Nanobody replacements against a predicted metal-binding protein

A lysine at the end of a helix, between an exposed leucine and a glycine, marks the site on this target, a predicted metal-binding protein. A second helix and the loop leading into it complete the surface. All structures and binding changes here come from a computational model, and none has been observed experimentally.

The target sequence, possibly one domain of the protein: MGMKIGILHCLEATKVCAGCGCLDAFNLKKGSFTEYAKDDVLAAYFTCNGCKKQNCASPKEDKGMIEKVKRLQSEGIDVVHVGVCCENADGGFCERIEEIVEMIELKGIQIKNRTHV

The starting nanobody: QVQLQESGGGLVQAGGSLRLSCAASGSIDDDPDYGWYRQAPGKEREFVATIDEDGSPNYADSVKGRFTISRDNAKNTVYLQMNSLKPEDTAVYYCAVFDFRTGEEIILRIYWGQGTQVTVSS

Predicted starting complex, target first:
């Protein structure tokens, strides 16, 4: 029985990012995905829904994000990797991503950092 | 506001069983999810189990097959049946309620209990 993996990535980055790096890394078991086996599958690929620039409510007030987190658990997602596009220039996550990560972890889903690196 | 009261903790020999209860009081507007978490001395809080509004459970690998989460919606109470206890299960156990408000807007609020000590001696 294989693991189900998700990737959380930055909505703002999707304006220019087609996801190729993250998907190649998973498909070829490179970067942060080197420990996964052939029968492990990518089962979720989702964004933070936006940030203060898009005038988004906090994740706990964001019906869409609440539903995404419930769906991750009900679909049996085992681990979510947070893409490098979610990091600040200083290497930490933005406040919104940190809150989303907490919501996911409270549902028993493991968080791992990064994708193609 | 929601208040949570855990009970059922205590001292037990390895291989024994305990049943934890957590009763929620106050106004709960929607069908909530419940969870159990634990924190051992010197460690971060860890996920133990959740149960959703439909009664579907989810377990940490370390407790699967030994612990059973259940809920009684009429009493707003969640339970954790812990069997085949090991010294590694020693921790303070916390319940949580994931409450979704629907009046003015959708807001998830997470309420935590005060914790109950479980000690498993070898």
């Amino acid at each position: 029985m294989g693991m189900k993996i998700g990737i959380l990535h930055c909505l703002e980055a999707t304006k220019v990012c087609a996801g190729c790096g993250c998907l190649d890394a998973f498909n070829l078991k490179k970067g942060s995905f080197t420990e996964y086996a052939k029968d492990d599958v990518l089962a979720a690929y989702f964004t933070c829904n936006g940030c203060k620039k898009q005038n988004c409510a906090s994740p706990k007030e964001d019906k869409g994000m609440i539903e995404k987190v419930k769906r991750l658990q009900s679909e049996g997602i085992d681990v979510v990797h947070v893409g490098v596009c979610c990091e600040n220039a200083d290497g930490g996550f933005c406040e919104r991503i940190e809150e989303i990560v907490e919501m996911i972890e409270l549902k028993g889903i493991q968080i791992k950092n990064r994708t193609h690196v | 506001q929601v208040q949570l009261q855990e009970s059922g903790g205590g001292l037990v020999q390895a291989g024994g069983s305990l049943r934890l209860s957590c009763a929620a009081s106050g106004s709960i507007d929607d069908d909530p999810d419940y969870g159990w978490y634990r924190q051992a001395p010197g460690k971060e809080r860890e996920f133990v189990a959740t149960i959703d509004e439909d009664g579907s459970p989810n377990y940490a690998d370390s407790v699967k097959g030994r612990f059973t989460i259940s809920r009684d919606n009429a009493k707003n109470t969640v339970y954790l049946q812990m069997n085949s206890l090991k010294p590694e299960d020693t921790a303070v156990y916390y319940c949580a309620v994931f409450d979704f408000r629907t009046g003015e807007e959708i807001i998830l609020r997470i309420y935590w209990g005060q914790g109950t000590q479980v000690t498993v001696s070898s």

Numbering is sequential along each chain, not an antibody scheme. The lysine is target K107, flanked by L106 and G108, and the second helix carries K63, I66, K70, Q73 and S74. At the start, binder Y37, F47, F98 and W112 cover the L106 to G108 stretch, and D33 in CDR1 forms salt bridges with target K70 and K107. CDR2 faces target K70 and Q73, while CDR3 runs past I66 to the loop at K60 and E61. Each trial modifies the running best, initially this starting design.

With D52N in place, predicted binding is stronger than for the starting design. The CDR2 aspartate has no lasting contact, whereas the asparagine lies against target Q73 and hydrogen bonds to K107 and the backbone of K70. Binder E53 also settles against target K70, and binder S56 engages Q73 and S74. An amide can donate hydrogen bonds as a carboxylate cannot, which probably helps in this setting. D52N is carried forward.

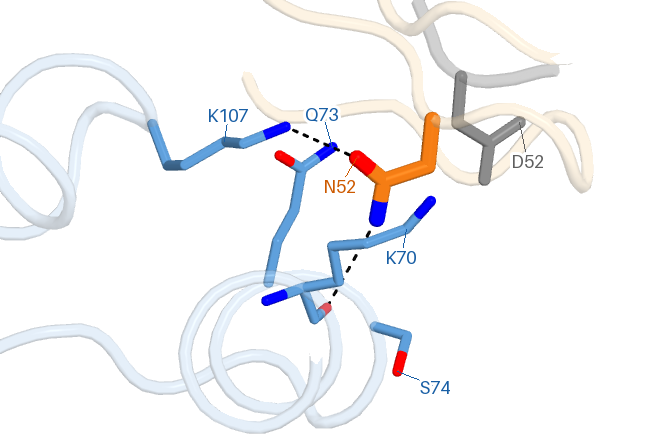
D52N beside target K70, Q73, S74 and K107, with the old side chain in gray, the new one in orange and target residues in blue. Only one of the repeated predictions is pictured each time, with dashes for its possible hydrogen bonds; the discussion ignores those that don't recur across predictions.

The L108Y replacement reduces predicted affinity. This CDR3 leucine rests on target K60 and I66 and shares a backbone hydrogen bond with K60. Tyrosine still touches both and reaches M103, but the backbone bond disappears, as do the contacts of binder F98 with target K107 and binder I107 with target E61. The larger ring may push the loop out of position. Leucine stays.

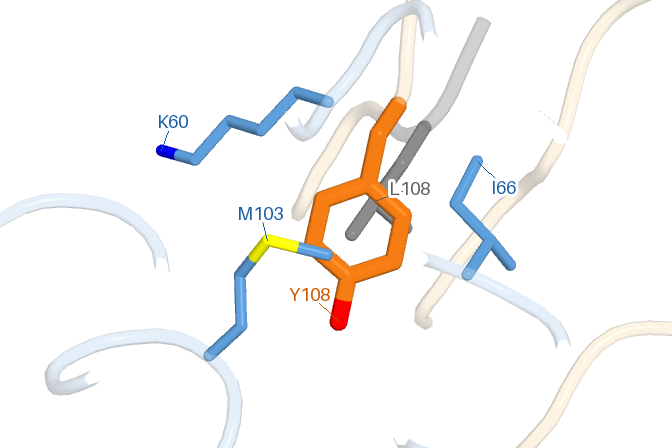
L108Y with target K60, I66 and M103.

The computed outcome of E53I is a complex of about the same stability. The CDR2 glutamate lies along target K70 and forms a salt bridge with it, while isoleucine only grazes the lysine. Binder T50 gains contact with target K107, and binder N58 a hydrogen bond to the backbone of G108. These gains may offset the loss, or the bridge may be worth little. The running best keeps E53.

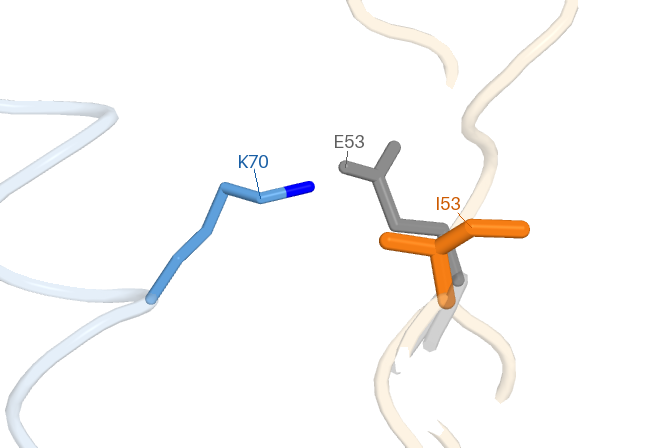
E53I next to target K70.

The binder with S56Y+L108T is predicted to be much weaker than the running best, and has no reliable bound structure. Before the change, S56 in CDR2 touches target S74 and bonds to Q73 through its own backbone, while L108 holds K60 and I66. Tyrosine might crowd the helix, and threonine offers less nonpolar surface than leucine, but the effects cannot be separated. Neither is kept.

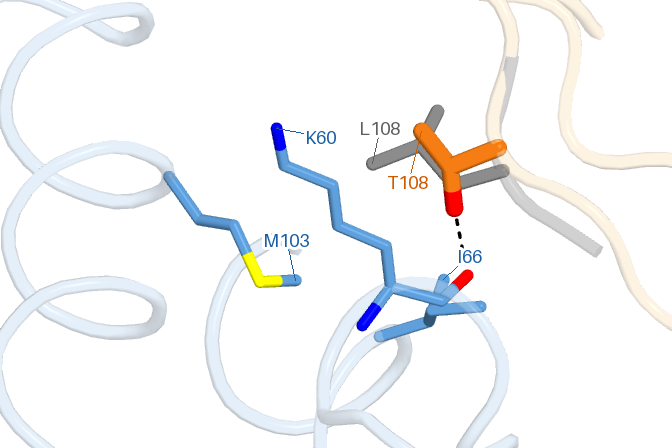
L108T with target K60, I66 and M103.

Once I110V is made, the binder is expected to grip the target more tightly than the running best does. The CDR3 isoleucine only brushes target K60 and L106, and valine, a carbon shorter, brushes L106 alone. Binder D33 loses its salt bridge to target K70, and binder L108 its contact with I66. The contacts do not explain the gain. I110V joins the running best.

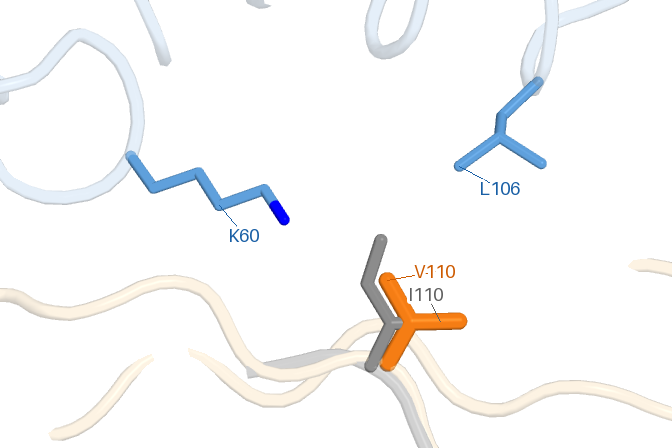
I110V near target K60 and L106.

With F98I in place, predicted binding is far weaker than for the running best, and the binder cannot be placed with confidence. F98, at the base of CDR3, lays its ring against target L106. Isoleucine is also hydrophobic but branches close to the backbone, so its shape may suit this spot poorly or disturb the loop above it. F98 stays.

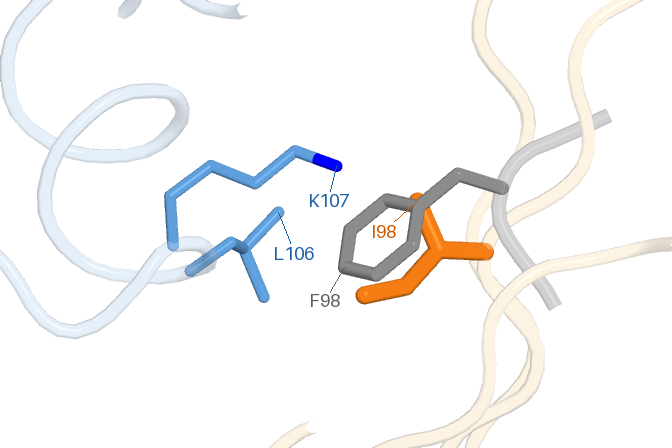
F98I with target L106 and K107.

The T50H+E53V+L108Q combination sharply reduces predicted affinity and leaves no dependable model of the complex. It alters binder T50, which hydrogen bonds to target Q73 and touches K107; E53, which pairs with K70; and L108, which now lies on K60 and M103. Since E53I is tolerated, a bulky histidine at 50 or a polar glutamine at 108 seems the likelier cause, though neither is isolated. All are dropped.

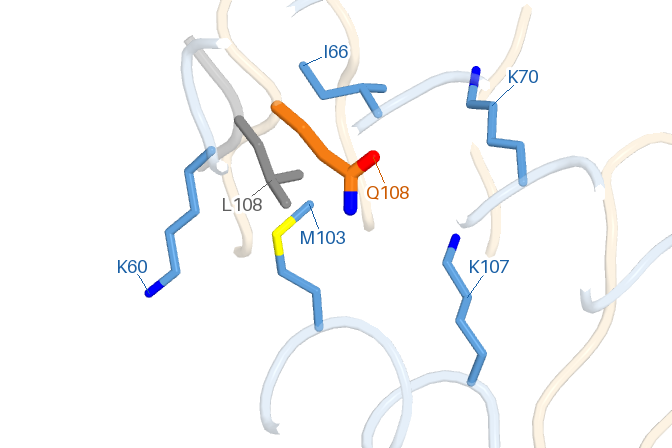
L108Q with target K60, I66, K70, M103 and K107.

The modelled outcome of I106P+I107K is essentially unchanged stability. In CDR3, binder I106 skims target K60, E61 and I66, and proline still skims K60 and E61. The new lysine at binder position 107 lies against target E61 as the isoleucine does, without forming a salt bridge. Such similar contacts fit the neutral result, and the pair is not adopted.

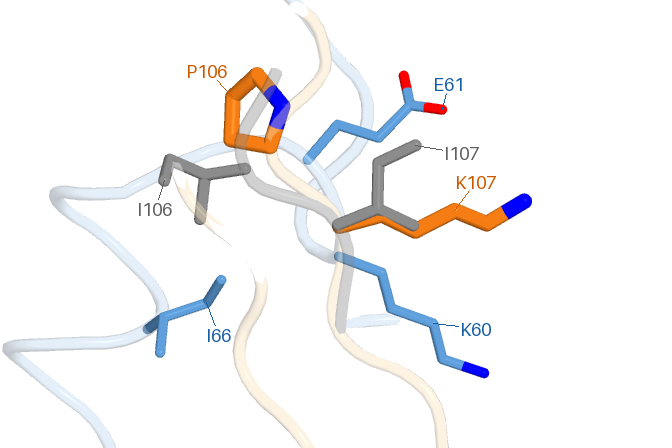
I106P+I107K near target K60, E61 and I66.

The binder with D54N+I106L is a far weaker candidate by prediction, with no trustworthy binding arrangement. Both replacements look conservative, and both original residues are peripheral: D54 in CDR2 just reaches target S74, and I106 has only glancing contacts around K60, E61 and I66. Those contacts do not account for so large a loss. The running best stands.

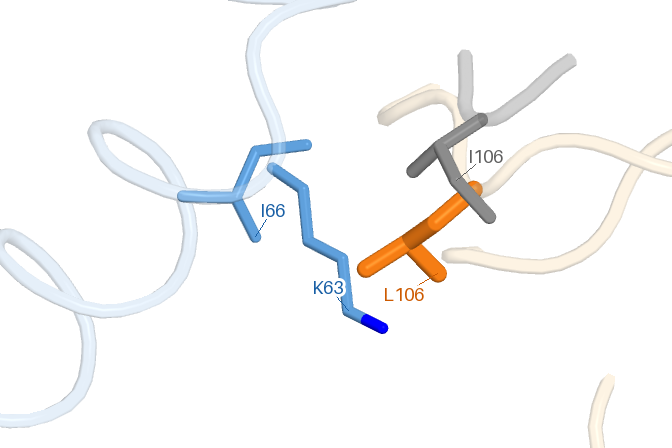
I106L near target K63 and I66.

Once F100Y is made, the binder is predicted to hold the target about as tightly as the running best does. Either ring at this CDR3 position sits on target I66 and K70. The added hydroxyl hydrogen bonds to target K107, and binder L108 regains contact with I66. The new bond may only repay the cost of taking those polar groups out of water. F100 stays in the running best.

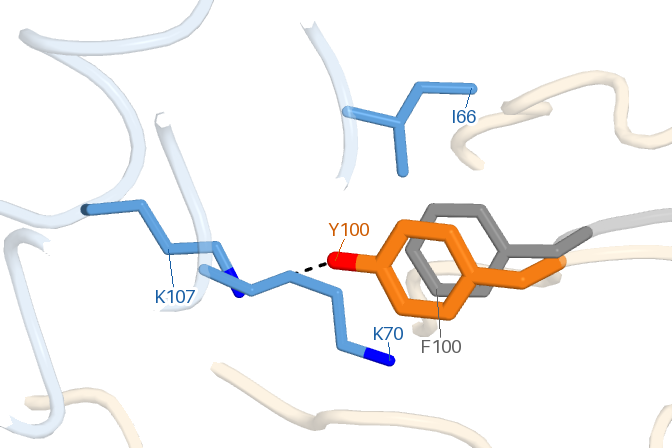
F100Y with target I66, K70 and K107.

With D54H+S56L+P57H in place, computed binding is much weaker, and no convincing complex emerges. In the running best, S56 engages target Q73 and S74, while D54 and P57 lightly touch S74 and Q73 respectively. Larger side chains throughout this CDR2 turn may crowd the helix or reshape the turn, though no single replacement can be blamed. None is retained.

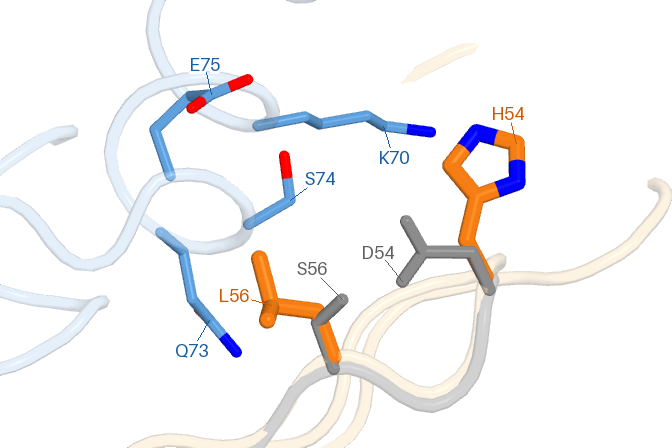
S56L and D54H, with the variant laid onto the earlier design's pose, near target K70, Q73, S74 and E75.

The D33L+E53L+F98D combination greatly reduces predicted affinity, leaving the binder's position uncertain. The leucines remove the acids that pair with the target's lysines, D33 with K107 and E53 with K70. Aspartate at 98 puts a charge where a ring covers target L106. Exchanging charged and nonpolar groups this way plausibly mismatches both surfaces, but each share is unknown. The set is discarded.

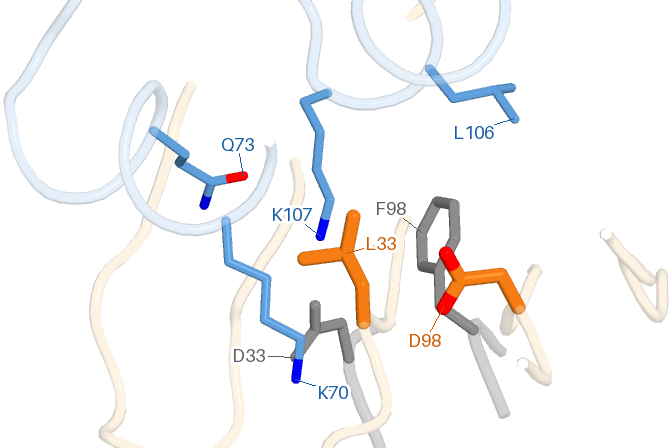
D33L and F98D, with the variant laid onto the earlier design's pose, near target K70, Q73, L106 and K107.

The predicted outcome of T50L+D54S+F98T is a strongly destabilized complex whose geometry is unresolved. Leucine lacks the hydroxyl that T50 offers target Q73, and serine replaces an aspartate that hardly reaches S74. Threonine at 98 is small and, like isoleucine, branched near the backbone, so poor coverage of target L106 could be enough to explain the loss. The running best is unchanged.

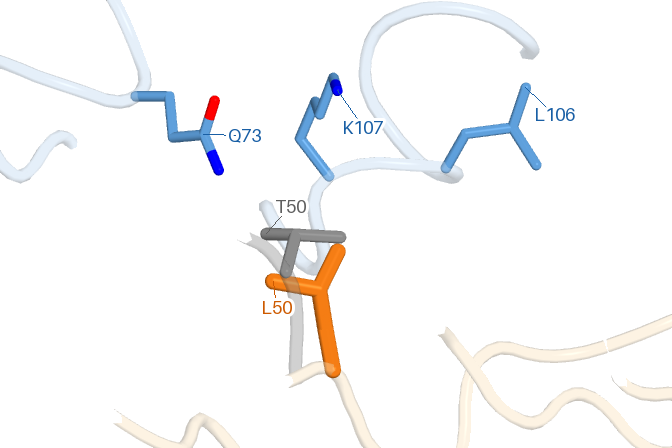
T50L with target Q73, L106 and K107.

The binder with P57A+F100Y is predicted to be stronger than the running best. Alanine, like the CDR2 proline it replaces, makes only faint contact with target Q73. Y100 again sits on target I66 and K70 and hydrogen bonds to K107. Because F100Y alone is neutral on the same background, the gain points to P57A or to the pairing, perhaps through a less constrained CDR2 backbone. Both are carried forward.

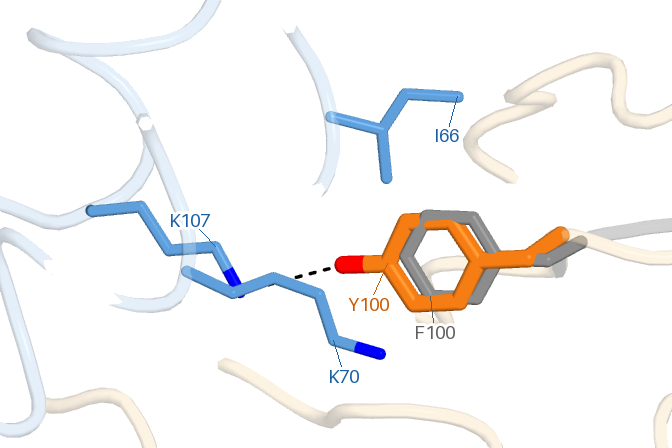
F100Y beside target I66, K70 and K107.

Once D54G+S56N+I107K is made, the binder is expected to grip more tightly than the running best does. G54 gives up a marginal contact with target S74, while N56 keeps the backbone bond to Q73 and rests on S74. Binder K107 lies against target E61 and this time forms a salt bridge. Binder N58 trades its bond to the backbone of target G108 for packing there, V110 closes on L106, and N52 loses its hydrogen bonds to K70 and K107. The charge pair and a flexible glycine may both help, but neither is isolated. All three are kept.

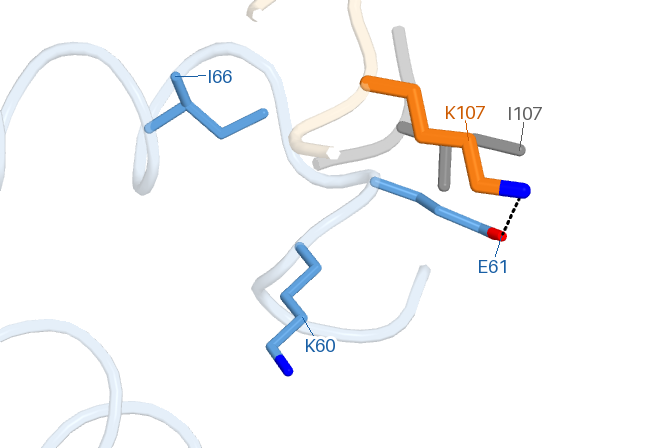
I107K with target K60, E61 and I66.

With N52D+N58K+F98L in place, predicted binding is about the same as for the running best. Position 52 lies on target Q73 as either residue. N58 in CDR2 contacts target G108 and the backbone of K107, whereas lysine reaches Q73, hydrogen bonds to the backbone of I77 and forms a salt bridge with D78. L98 makes only slight contact with target L106 and K107, both covered by the phenylalanine, and binder F47 leaves K107. Gains and losses may cancel, but a ring at 98 is evidently not indispensable here. The set is not adopted.

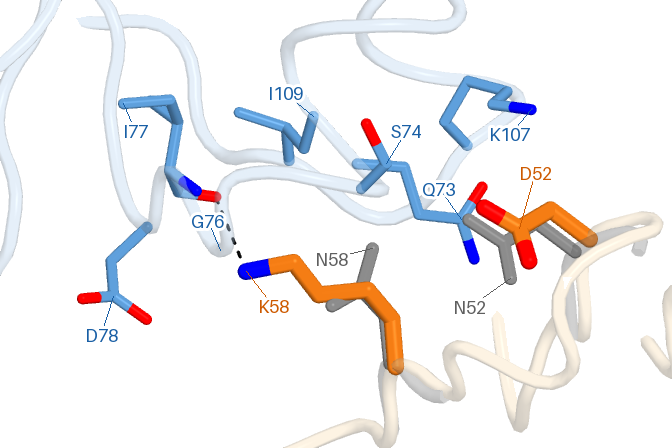
N58K and N52D among target Q73, S74, G76, I77, D78, K107 and I109.

The I106P replacement is neutral for predicted affinity. Binder I106 now rests on target K63, and proline does the same, suggesting that this edge of CDR3 can accommodate the ring's fixed backbone without benefiting from it. Isoleucine stays.

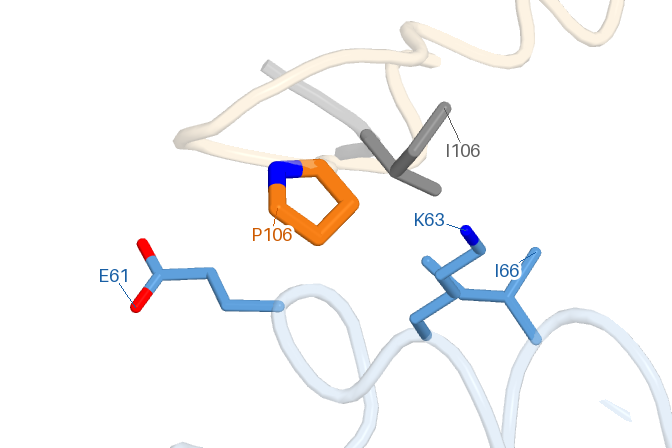
I106P with target E61, K63 and I66.

The computed outcome of T102L is a complex of unchanged stability. Neither side chain at this CDR3 position has a persistent target contact, so the added hydrophobic surface presumably has nothing to rest on. T102 is retained.

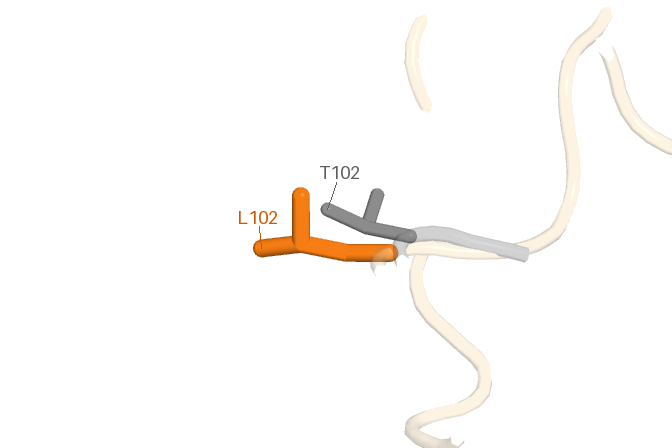
T102L, with no target residue close enough to be drawn.

The binder with R101K+E104G is predicted to be comparable to the running best. Both CDR3 positions stay clear of the target before and after, consistent with the indifference to a swapped base and a lost acid. Binder V110 slips off target L106 without evident cost. The pair is not kept.

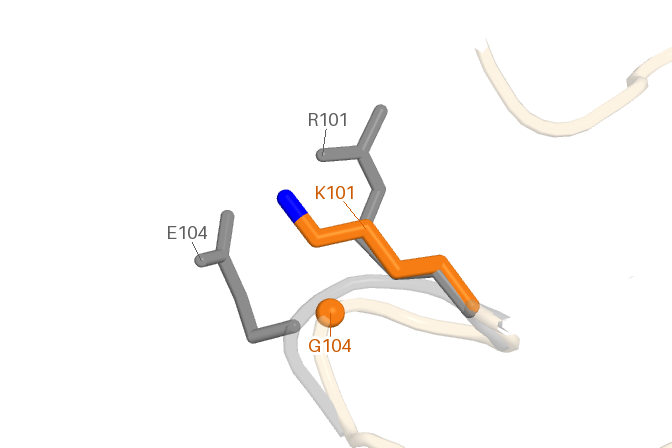
R101K+E104G, with no target residue near enough to be drawn.

The overall best carries D52N+D54G+S56N+P57A+F100Y+I107K+I110V. It is predicted to bind far better than the starting design, with moderate confidence in the modelled interface.

Its sequence: QVQLQESGGGLVQAGGSLRLSCAASGSIDDDPDYGWYRQAPGKEREFVATINEGGNANYADSVKGRFTISRDNAKNTVYLQMNSLKPEDTAVYYCAVFDYRTGEEIKLRVYWGQGTQVTVSS

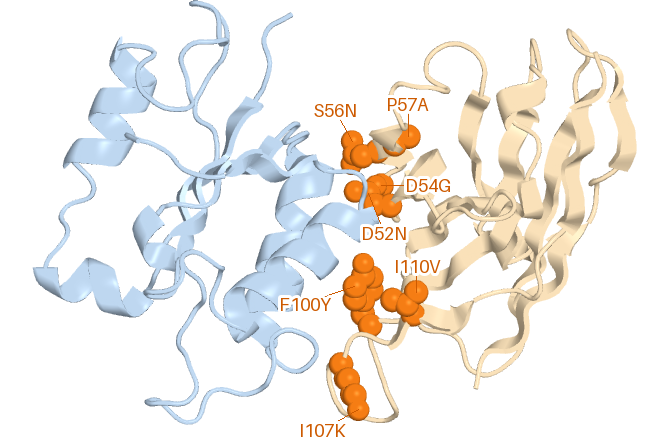
The whole final complex, with the target in pale blue, the binder in pale orange and side chains that differ from the start as orange spheres.

The predictions favor a hydrophobic cover for target L106 through G108, supplied by binder Y37, F47, F98, V110 and W112, although the framework residues among these are never varied. Position 98 suits phenylalanine, with leucine tolerated in one combination. Target K107 takes polar partners: an acid at binder 33, hydrogen bonds to its backbone from T50 and N58, and the hydroxyl of Y100, where either aromatic ring covers target I66 and K70. At the target's loop, the favored residues are leucine at binder 108, which bonds to the K60 backbone and reaches I66 and M103, and lysine at binder 107 opposite E61, though the lysine's benefit is never isolated. Along target Q73 and S74, the favored CDR2 is compact and largely polar, with T50, N52, G54, N56 and A57.

The predictions argue against isoleucine at binder 98 and tyrosine at 108. Less certainly, since the evidence comes from combinations, they disfavor polar residues at either position, bulky ones at 50, 56 and 57, and the D54N+I106L pair. The replacements tried at 101, 102 and 104, away from the target, offer no predicted gain.